# Side-chain changes in a minibinder against SarZ

Target, the HTH-type transcriptional regulator SarZ: MCFAIYSTNLAYSRVYKPVLEKLGLTYPQYVTIICLWEEDNQTVKSLSEKLFLEPSTMTPMLKRLETMGYVRRERDTEDERSVRVTLTEAGRQLREKAFEYREITAKAAGLSAEEFRVLQKAIVNLRTNLLKAAGD

Starting binder, 87 residues: SELENFNAADALQEAFAQYAFFALVAKMTTDKEVLRQYRNLKSAFSKFFVAYERAESEDDLPELLRLHKRYQAAFKRIVAAWIKASQ

This is the structural model for those sequences.
Amino acid sequence: MCFAIYSTNLAYSRVYKPVLEKLGLTYPQYVTIICLWEEDNQTVKSLSEKLFLEPSTMTPMLKRLETMGYVRRERDTEDERSVRVTLTEAGRQLREKAFEYREITAKAAGLSAEEFRVLQKAIVNLRTNLLKAAGD
Amino acid sequence: SELENFNAADALQEAFAQYAFFALVAKMTTDKEVLRQYRNLKSAFSKFFVAYERAESEDDLPELLRLHKRYQAAFKRIVAAWIKASQ
Repeated sequence: MCFAIYSTNLAYSRVYKPVLEKLGLTYPQYVTIICLWEEDNQTVKSLSEKLFLEPSTMTPMLKRLETMGYVRRERDTEDERSVRVTLTEAGRQLREKAFEYREITAKAAGLSAEEFRVLQKAIVNLRTNLLKAAGD
Repeated sequence: SELENFNAADALQEAFAQYAFFALVAKMTTDKEVLRQYRNLKSAFSKFFVAYERAESEDDLPELLRLHKRYQAAFKRIVAAWIKASQ
């Protein structure tokens, strides 16, 4: 199981290369945008935790995304030491473009779109259960 | 040359996938050597990642290659520690 998960992760990241090229994003940038599509208006701290990085490490990438017009960074009105990140309209519109490539990733996996969705739910559930077992 | 064959975008994509896997391993292990090597991996990845996101031209490629090589060395060390801890 452990090696299968590791090798699947690496193989899957390579399938994303055409998607990243079409969107003009690096893989960490794309993951950041996905996090904001699921829950907009997050702190830099919250996003950095999801990417396993320090907030200071995230800052150059977030500045690049802001320059590209996909996010806006603003100081939190309730905590001036905190920075909130929101999607622009262009950042929200990337979801439509990314959706066009969903079928490509499902075909690369040898699955229908429905089978891929079922598999994704199973993987998320496994991750949740493993994190609970590790004391999260 | 090594520089001419270096694709920084592909290198970052692979490095992030590798790093994210070991970030999860680090949350689940008590092995002291794996945890020590994870701190080294995180540091090396972060330097490569920050340099990549700040890069503006092909003039930055030599620095990116150097940082990627340091990352690769850190990756090999955590893989070795992880394999040993699994025995």

The site is largely helical. Binder helix 1 lies against the target's Tyr27, Pro28 and loop residue Phe52, helix 2 follows the target from Leu53 to Arg64, and helix 3 reaches its N-terminal end.

All structures and outcomes here come from computation, not from experiment. Each mutant is made from the parent, the best design so far, and compared with it. Residues belong to the binder unless assigned to the target.

## 1. p.Gln13Glu + p.Phe49Arg

What do new charges in helices 1 and 2 do?

This mutant is expected to be a much weaker binder. In the parent, Gln13 hydrogen-bonds to the backbone of target Ser13 and meets target Leu20 and Tyr27, while Phe49 sits among target Pro28, Leu53, Thr57 and Met61. The mutant cannot be placed reliably. Burying charge may be costly, but neither change is isolated.

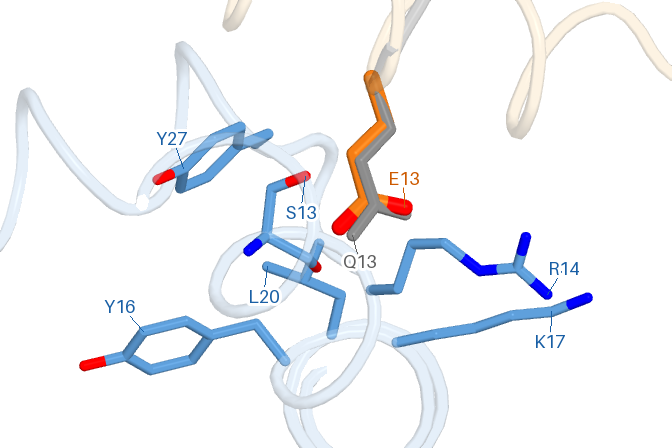
p.Gln13Glu laid onto the parent's pose (old side chain gray, new orange), with target Ser13, Lys17, Leu20 and Tyr27 in blue. Throughout, dashed lines are the polar contacts of just the one model drawn; the text counts only contacts that most of the models share.

## 2. p.Val50His

How does histidine fare at this helix 2 position?

A weaker binder is expected. Val50 rests against target Thr57 and Pro60. A larger, polar ring may fit poorly there, though no dependable pose confirms this.

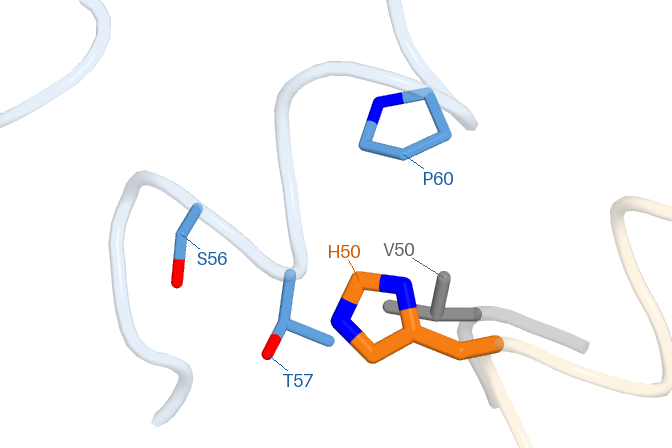
p.Val50His beside target Ser56, Thr57 and Pro60.

## 3. p.Gln13Trp

What if position 13 carries a large aromatic ring?

The mutant is expected to bind more weakly, and its placement is uncertain. Tryptophan may crowd target Leu20 and Tyr27 while giving up glutamine's hydrogen bond.

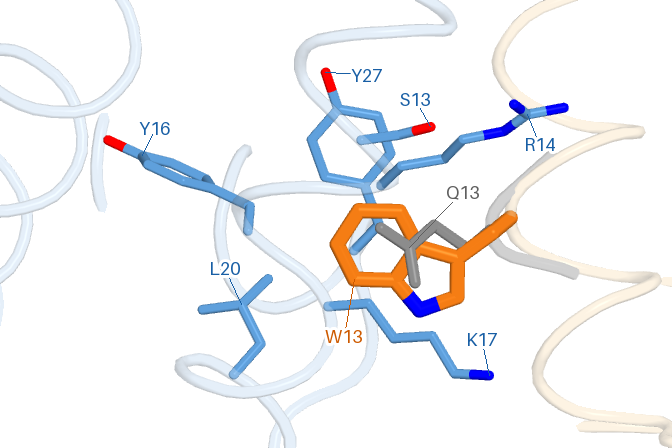
p.Gln13Trp near target Ser13, Leu20 and Tyr27.

## 4. p.Ala23Val

What follows from a branched side chain here in helix 1?

Predicted binding is weaker. Ala23 lies against target Phe52, perhaps too closely to admit valine, but the new contacts cannot be read with confidence.

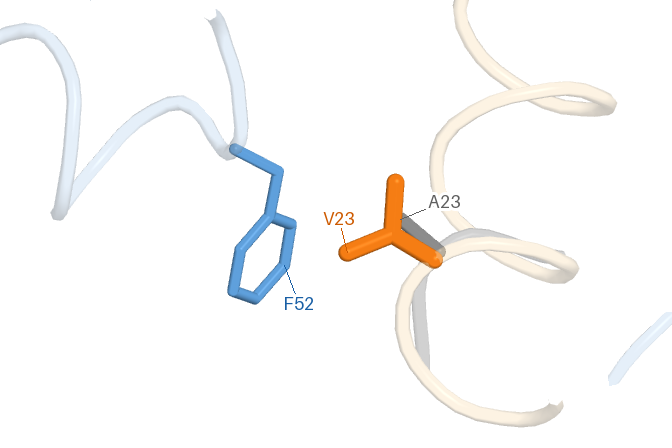
p.Ala23Val beside target Phe52.

## 5. p.Ser46Tyr

How does tyrosine compare with serine in helix 2?

It is expected to make a weaker binder. Ser46 only grazes target Leu53 and Thr57. The gap may be too small for a ring, although the mutant has no trustworthy pose.

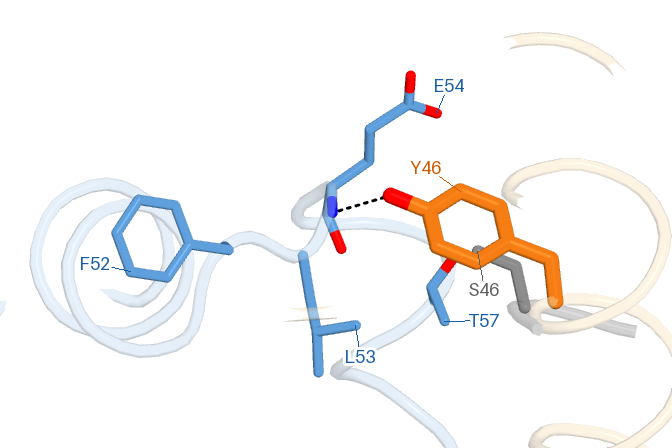
p.Ser46Tyr near target Phe52, Leu53, Glu54 and Thr57.

## 6. p.Gln13Asn

What happens when the amide side chain at position 13 is one carbon shorter?

This mutant is expected to be a much stronger binder and becomes the parent. Gln13 bonded to the backbone of target Ser13; Asn13 bonds to that of target Tyr27 and still rests against that residue. Farther along helix 1, Leu24 and Lys27 gain contact with target Leu131. Since tryptophan fared poorly, a compact amide with the right reach seems to suit this spot.

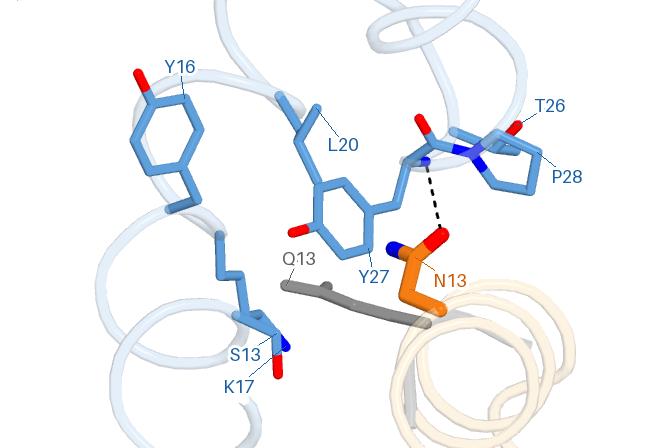
p.Gln13Asn among target Ser13, Thr26, Tyr27 and Pro28.

## 7. p.Lys42Tyr

What comes of trading a helix 2 charge for a ring?

Expected binding is about the same, and the parent stays. Lysine's salt bridge to target Glu54 gives way to hydrogen bonds with that residue's backbone and target Thr57, plus contact with target Leu53. The gains may offset the loss.

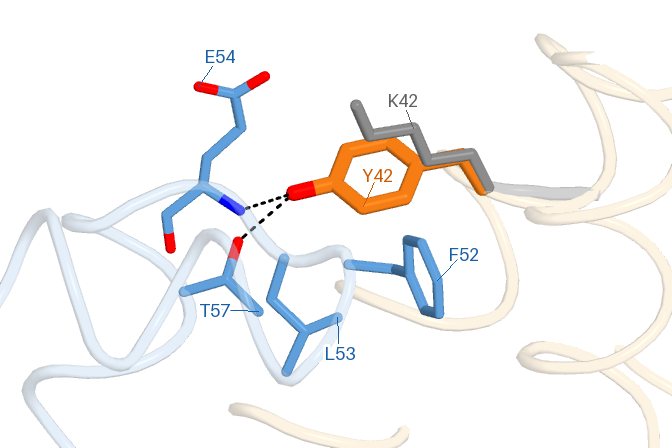
p.Lys42Tyr beside target Leu53, Glu54 and Thr57.

## 8. p.Asp10Leu

How does a nonpolar residue fare early in helix 1?

The result is expected to be a weaker binder. Asp10 forms a salt bridge with target Lys17, whereas leucine merely leans on it, and Lys27 loses contact with target Leu131. The bridge apparently outweighs any repulsion between Asp10 and nearby target Glu21.

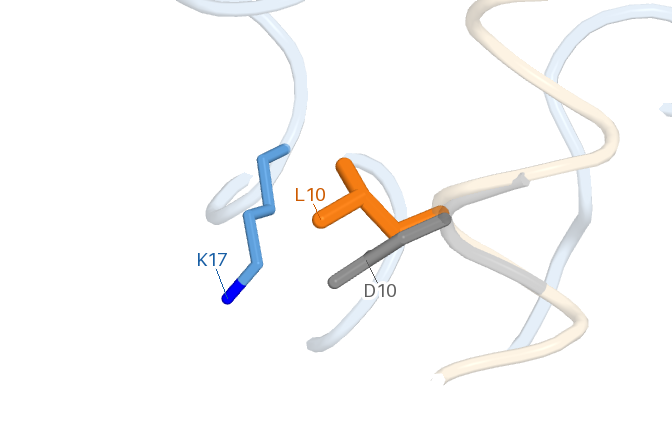
p.Asp10Leu beside target Lys17.

## 9. p.Phe45Val

What does shrinking this helix 2 side chain do?

It weakens predicted binding. Phe45 reaches target Leu53, but valine has no lasting partner, and Phe49 loses target Pro28 and Met61. New helix 1 contacts, including those with target Tyr6 and Leu10, seem not to compensate.

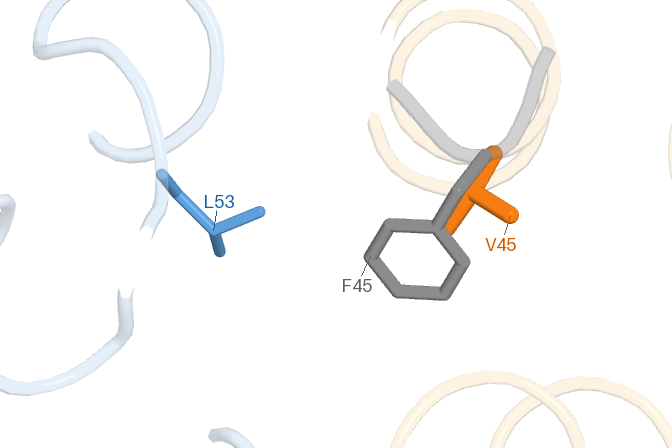
p.Phe45Val beside target Leu53.

## 10. p.Asp10Lys + p.Arg54Lys

What if both positions become lysine?

A weaker binder is expected. Position 10 loses its salt bridge to target Lys17, while Lys54 in helix 2 meets target Pro60 as arginine did. Mutant 8 makes the lost bridge the likelier cause, though this pair does not separate the changes.

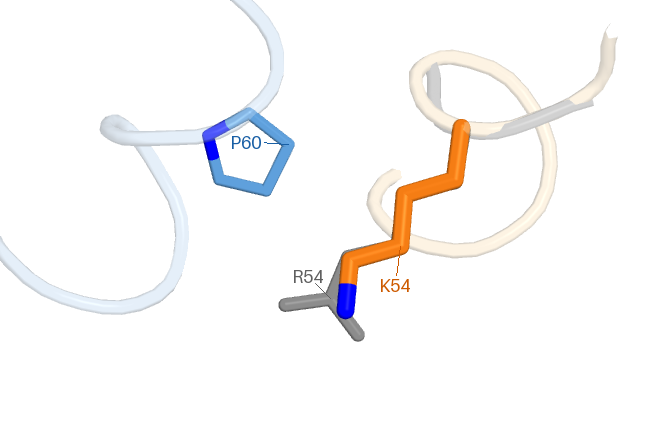
p.Arg54Lys beside target Pro60.

## 11. p.Ala17Pro + p.Tyr38Phe

What do a proline in helix 1 and one less hydroxyl in helix 2 bring?

The mutant is expected to be a comparable binder and is not kept. Pro17 retains the backbone hydrogen bond to target Asn9 and adds contact with target Ser13 and Tyr27. Position 38 loses a glancing contact with target Phe52. Proline's usual strain on a helix might cancel the added packing.

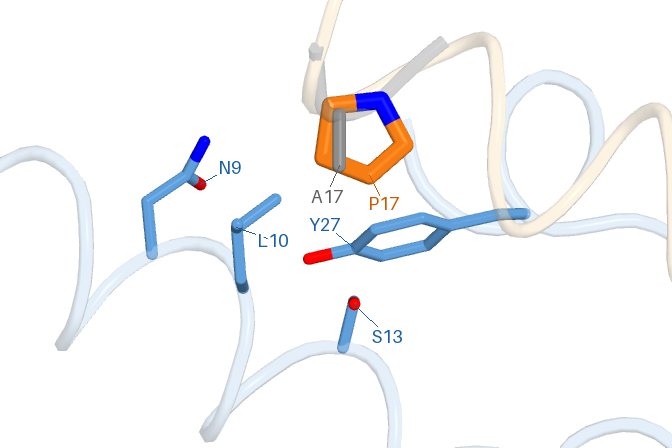
p.Ala17Pro near target Asn9, Ser13 and Tyr27.

## 12. p.Ala11Ser

What is the effect of a hydroxyl at this helix 1 position?

Predicted binding is essentially unchanged, so Ala11 stays. Neither residue steadily engages the target. Added contacts of Asp10 with target Lys17 and Phe21 with target Ile5 bring no evident benefit.

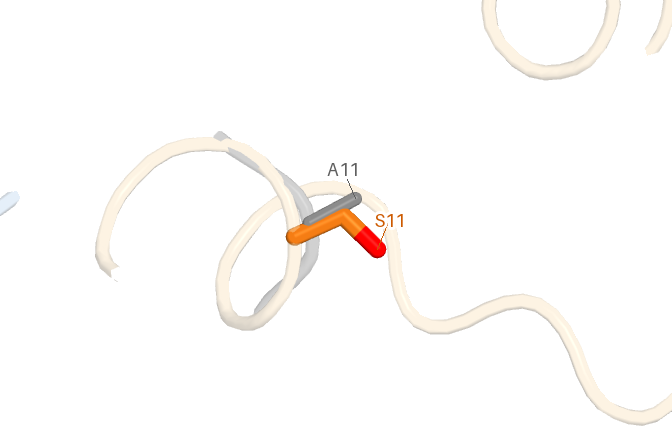
p.Ala11Ser, with no target residue close enough to draw.

## 13. p.Phe75His

How does a polar ring fare in helix 3?

This mutant is expected to be a stronger binder and is carried forward. Phe75 only brushed target Tyr6, whereas His75 hydrogen-bonds to it, and Phe22 now meets the same tyrosine. Giving it a polar partner plausibly outweighs Lys27's lost contact with target Leu131.

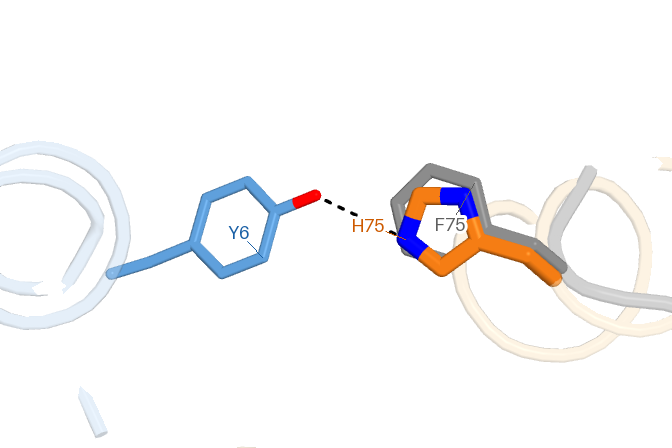
p.Phe75His beside target Tyr6.

## 14. p.Ala55Trp

What does bulk do in the loop after helix 2?

A similar binder is expected, and the parent stands. Both residues hydrogen-bond to target Arg64 through their own backbone, which needs no particular side chain.

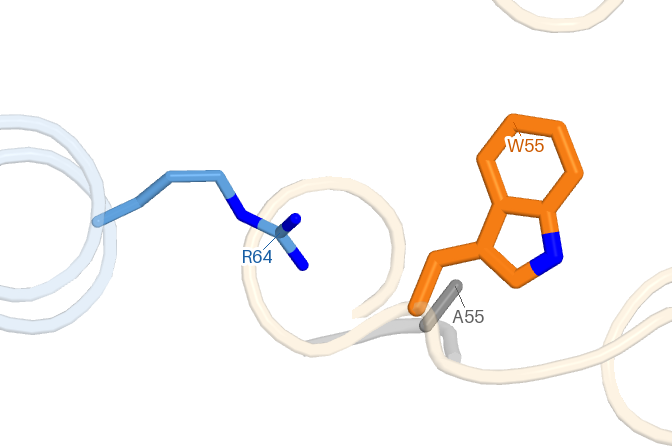
p.Ala55Trp beside target Arg64.

## 15. p.Glu53Met

What if this helix 2 acid becomes nonpolar?

Expected binding holds level, so Glu53 remains. Methionine loses the hydrogen bond to target Gln29 but keeps the contacts with target Pro60, Met61 and Arg64. Lys27 also regains target Leu131, possibly balancing the loss.

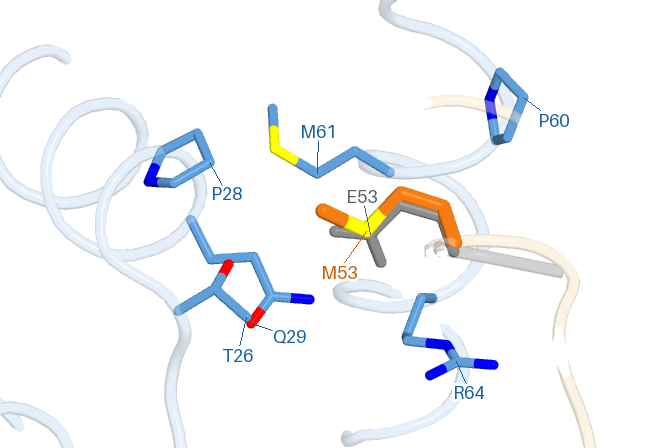
p.Glu53Met among target Gln29, Pro60, Met61 and Arg64.

## 16. p.Phe49Leu + p.Trp82Phe

How do smaller hydrophobic residues in helices 2 and 3 compare?

Together they are expected to make a stronger binder, which becomes the parent. Leu49 only skims target Pro28, Leu53, Thr57 and Met61, where Phe49 was closely packed. Trp82 lay against target Tyr6 in the previous parent, while Phe82 meets target Cys2, and Ser46 now settles against target Thr57. Less bulk may let the helices seat better, but neither change can be credited alone.

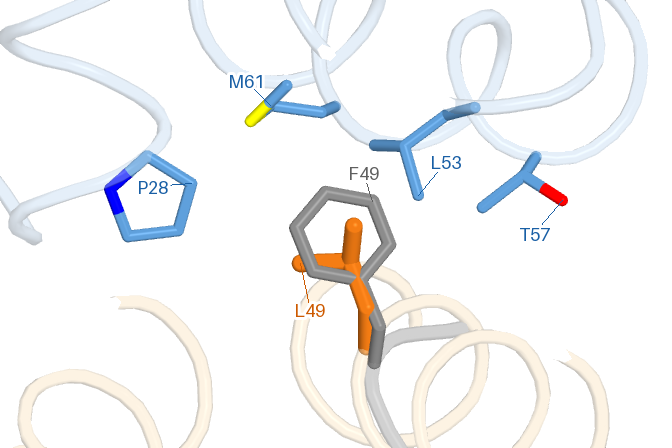
p.Phe49Leu among target Pro28, Leu53, Thr57 and Met61.

## 17. p.Val79Ala

What does trimming this helix 3 residue do?

It leaves predicted binding about the same and is not adopted. Valine's marginal contact with target Tyr6 disappears, and Lys42 gains one with target Leu53. Val79 probably contributes little to the interface.

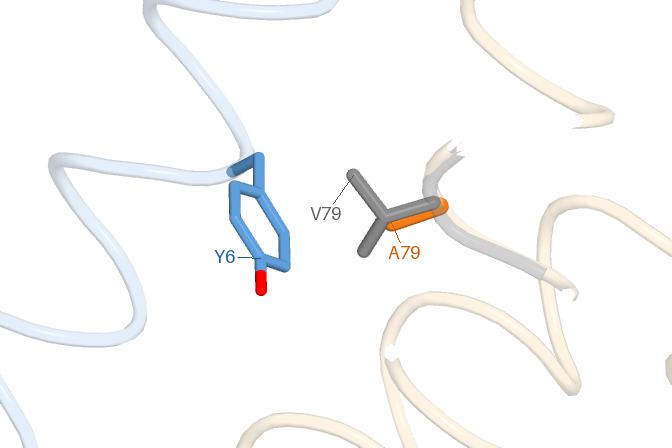
p.Val79Ala near target Tyr6.

## 18. p.Ala20Val

How does valine fare at this point in helix 1?

The mutant is expected to bind about as well as the parent, which is retained. Val20 presses against target Phe52, which alanine scarcely reached. Leu24 also gains that contact, and Leu49 meets target Pro28. These contacts do not explain the lack of improvement.

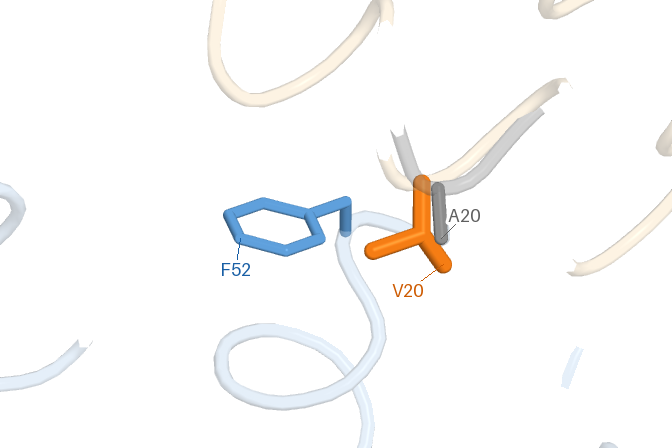
p.Ala20Val beside target Phe52.

## What SarZ wants from a binder

The best design is mutant 16, carrying p.Gln13Asn + p.Phe49Leu + p.Phe75His + p.Trp82Phe. It has a confidently modelled interface and is expected to be a much stronger binder than the start.

Its sequence: SELENFNAADALNEAFAQYAFFALVAKMTTDKEVLRQYRNLKSAFSKFLVAYERAESEDDLPELLRLHKRYQAAHKRIVAAFIKASQ

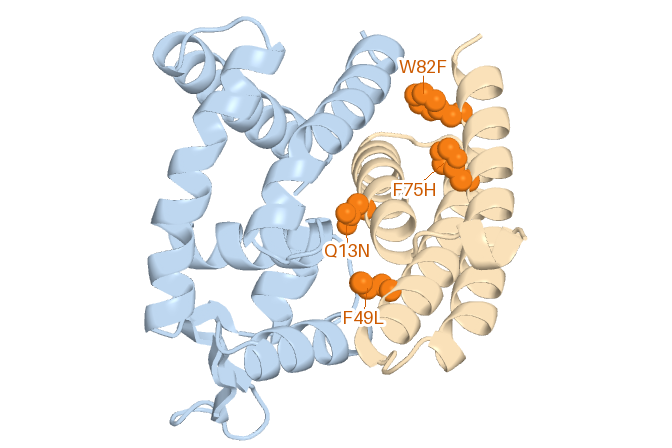
The final complex, with the target pale blue, the binder pale orange and side chains that differ from the start as orange spheres.

The predictions favor well-placed polar groups: Asn13 for the backbone of target Tyr27, His75 for target Tyr6, and Asp10 for target Lys17. They also favor hydrophobic residues of suitable size, with Phe45 reaching target Leu53 and the smaller Leu49 and Phe82 taken as a pair. Leu12, Phe16 and Tyr19 cover the target around Pro28 and Phe52, though they were never varied.

They disfavor tryptophan at 13, valine at 23 or 45, tyrosine at 46, histidine at 50, losing the acid at 10, and combining Glu13 with Arg49. Extra contact alone, as at 17 and 20, brings no clear predicted gain.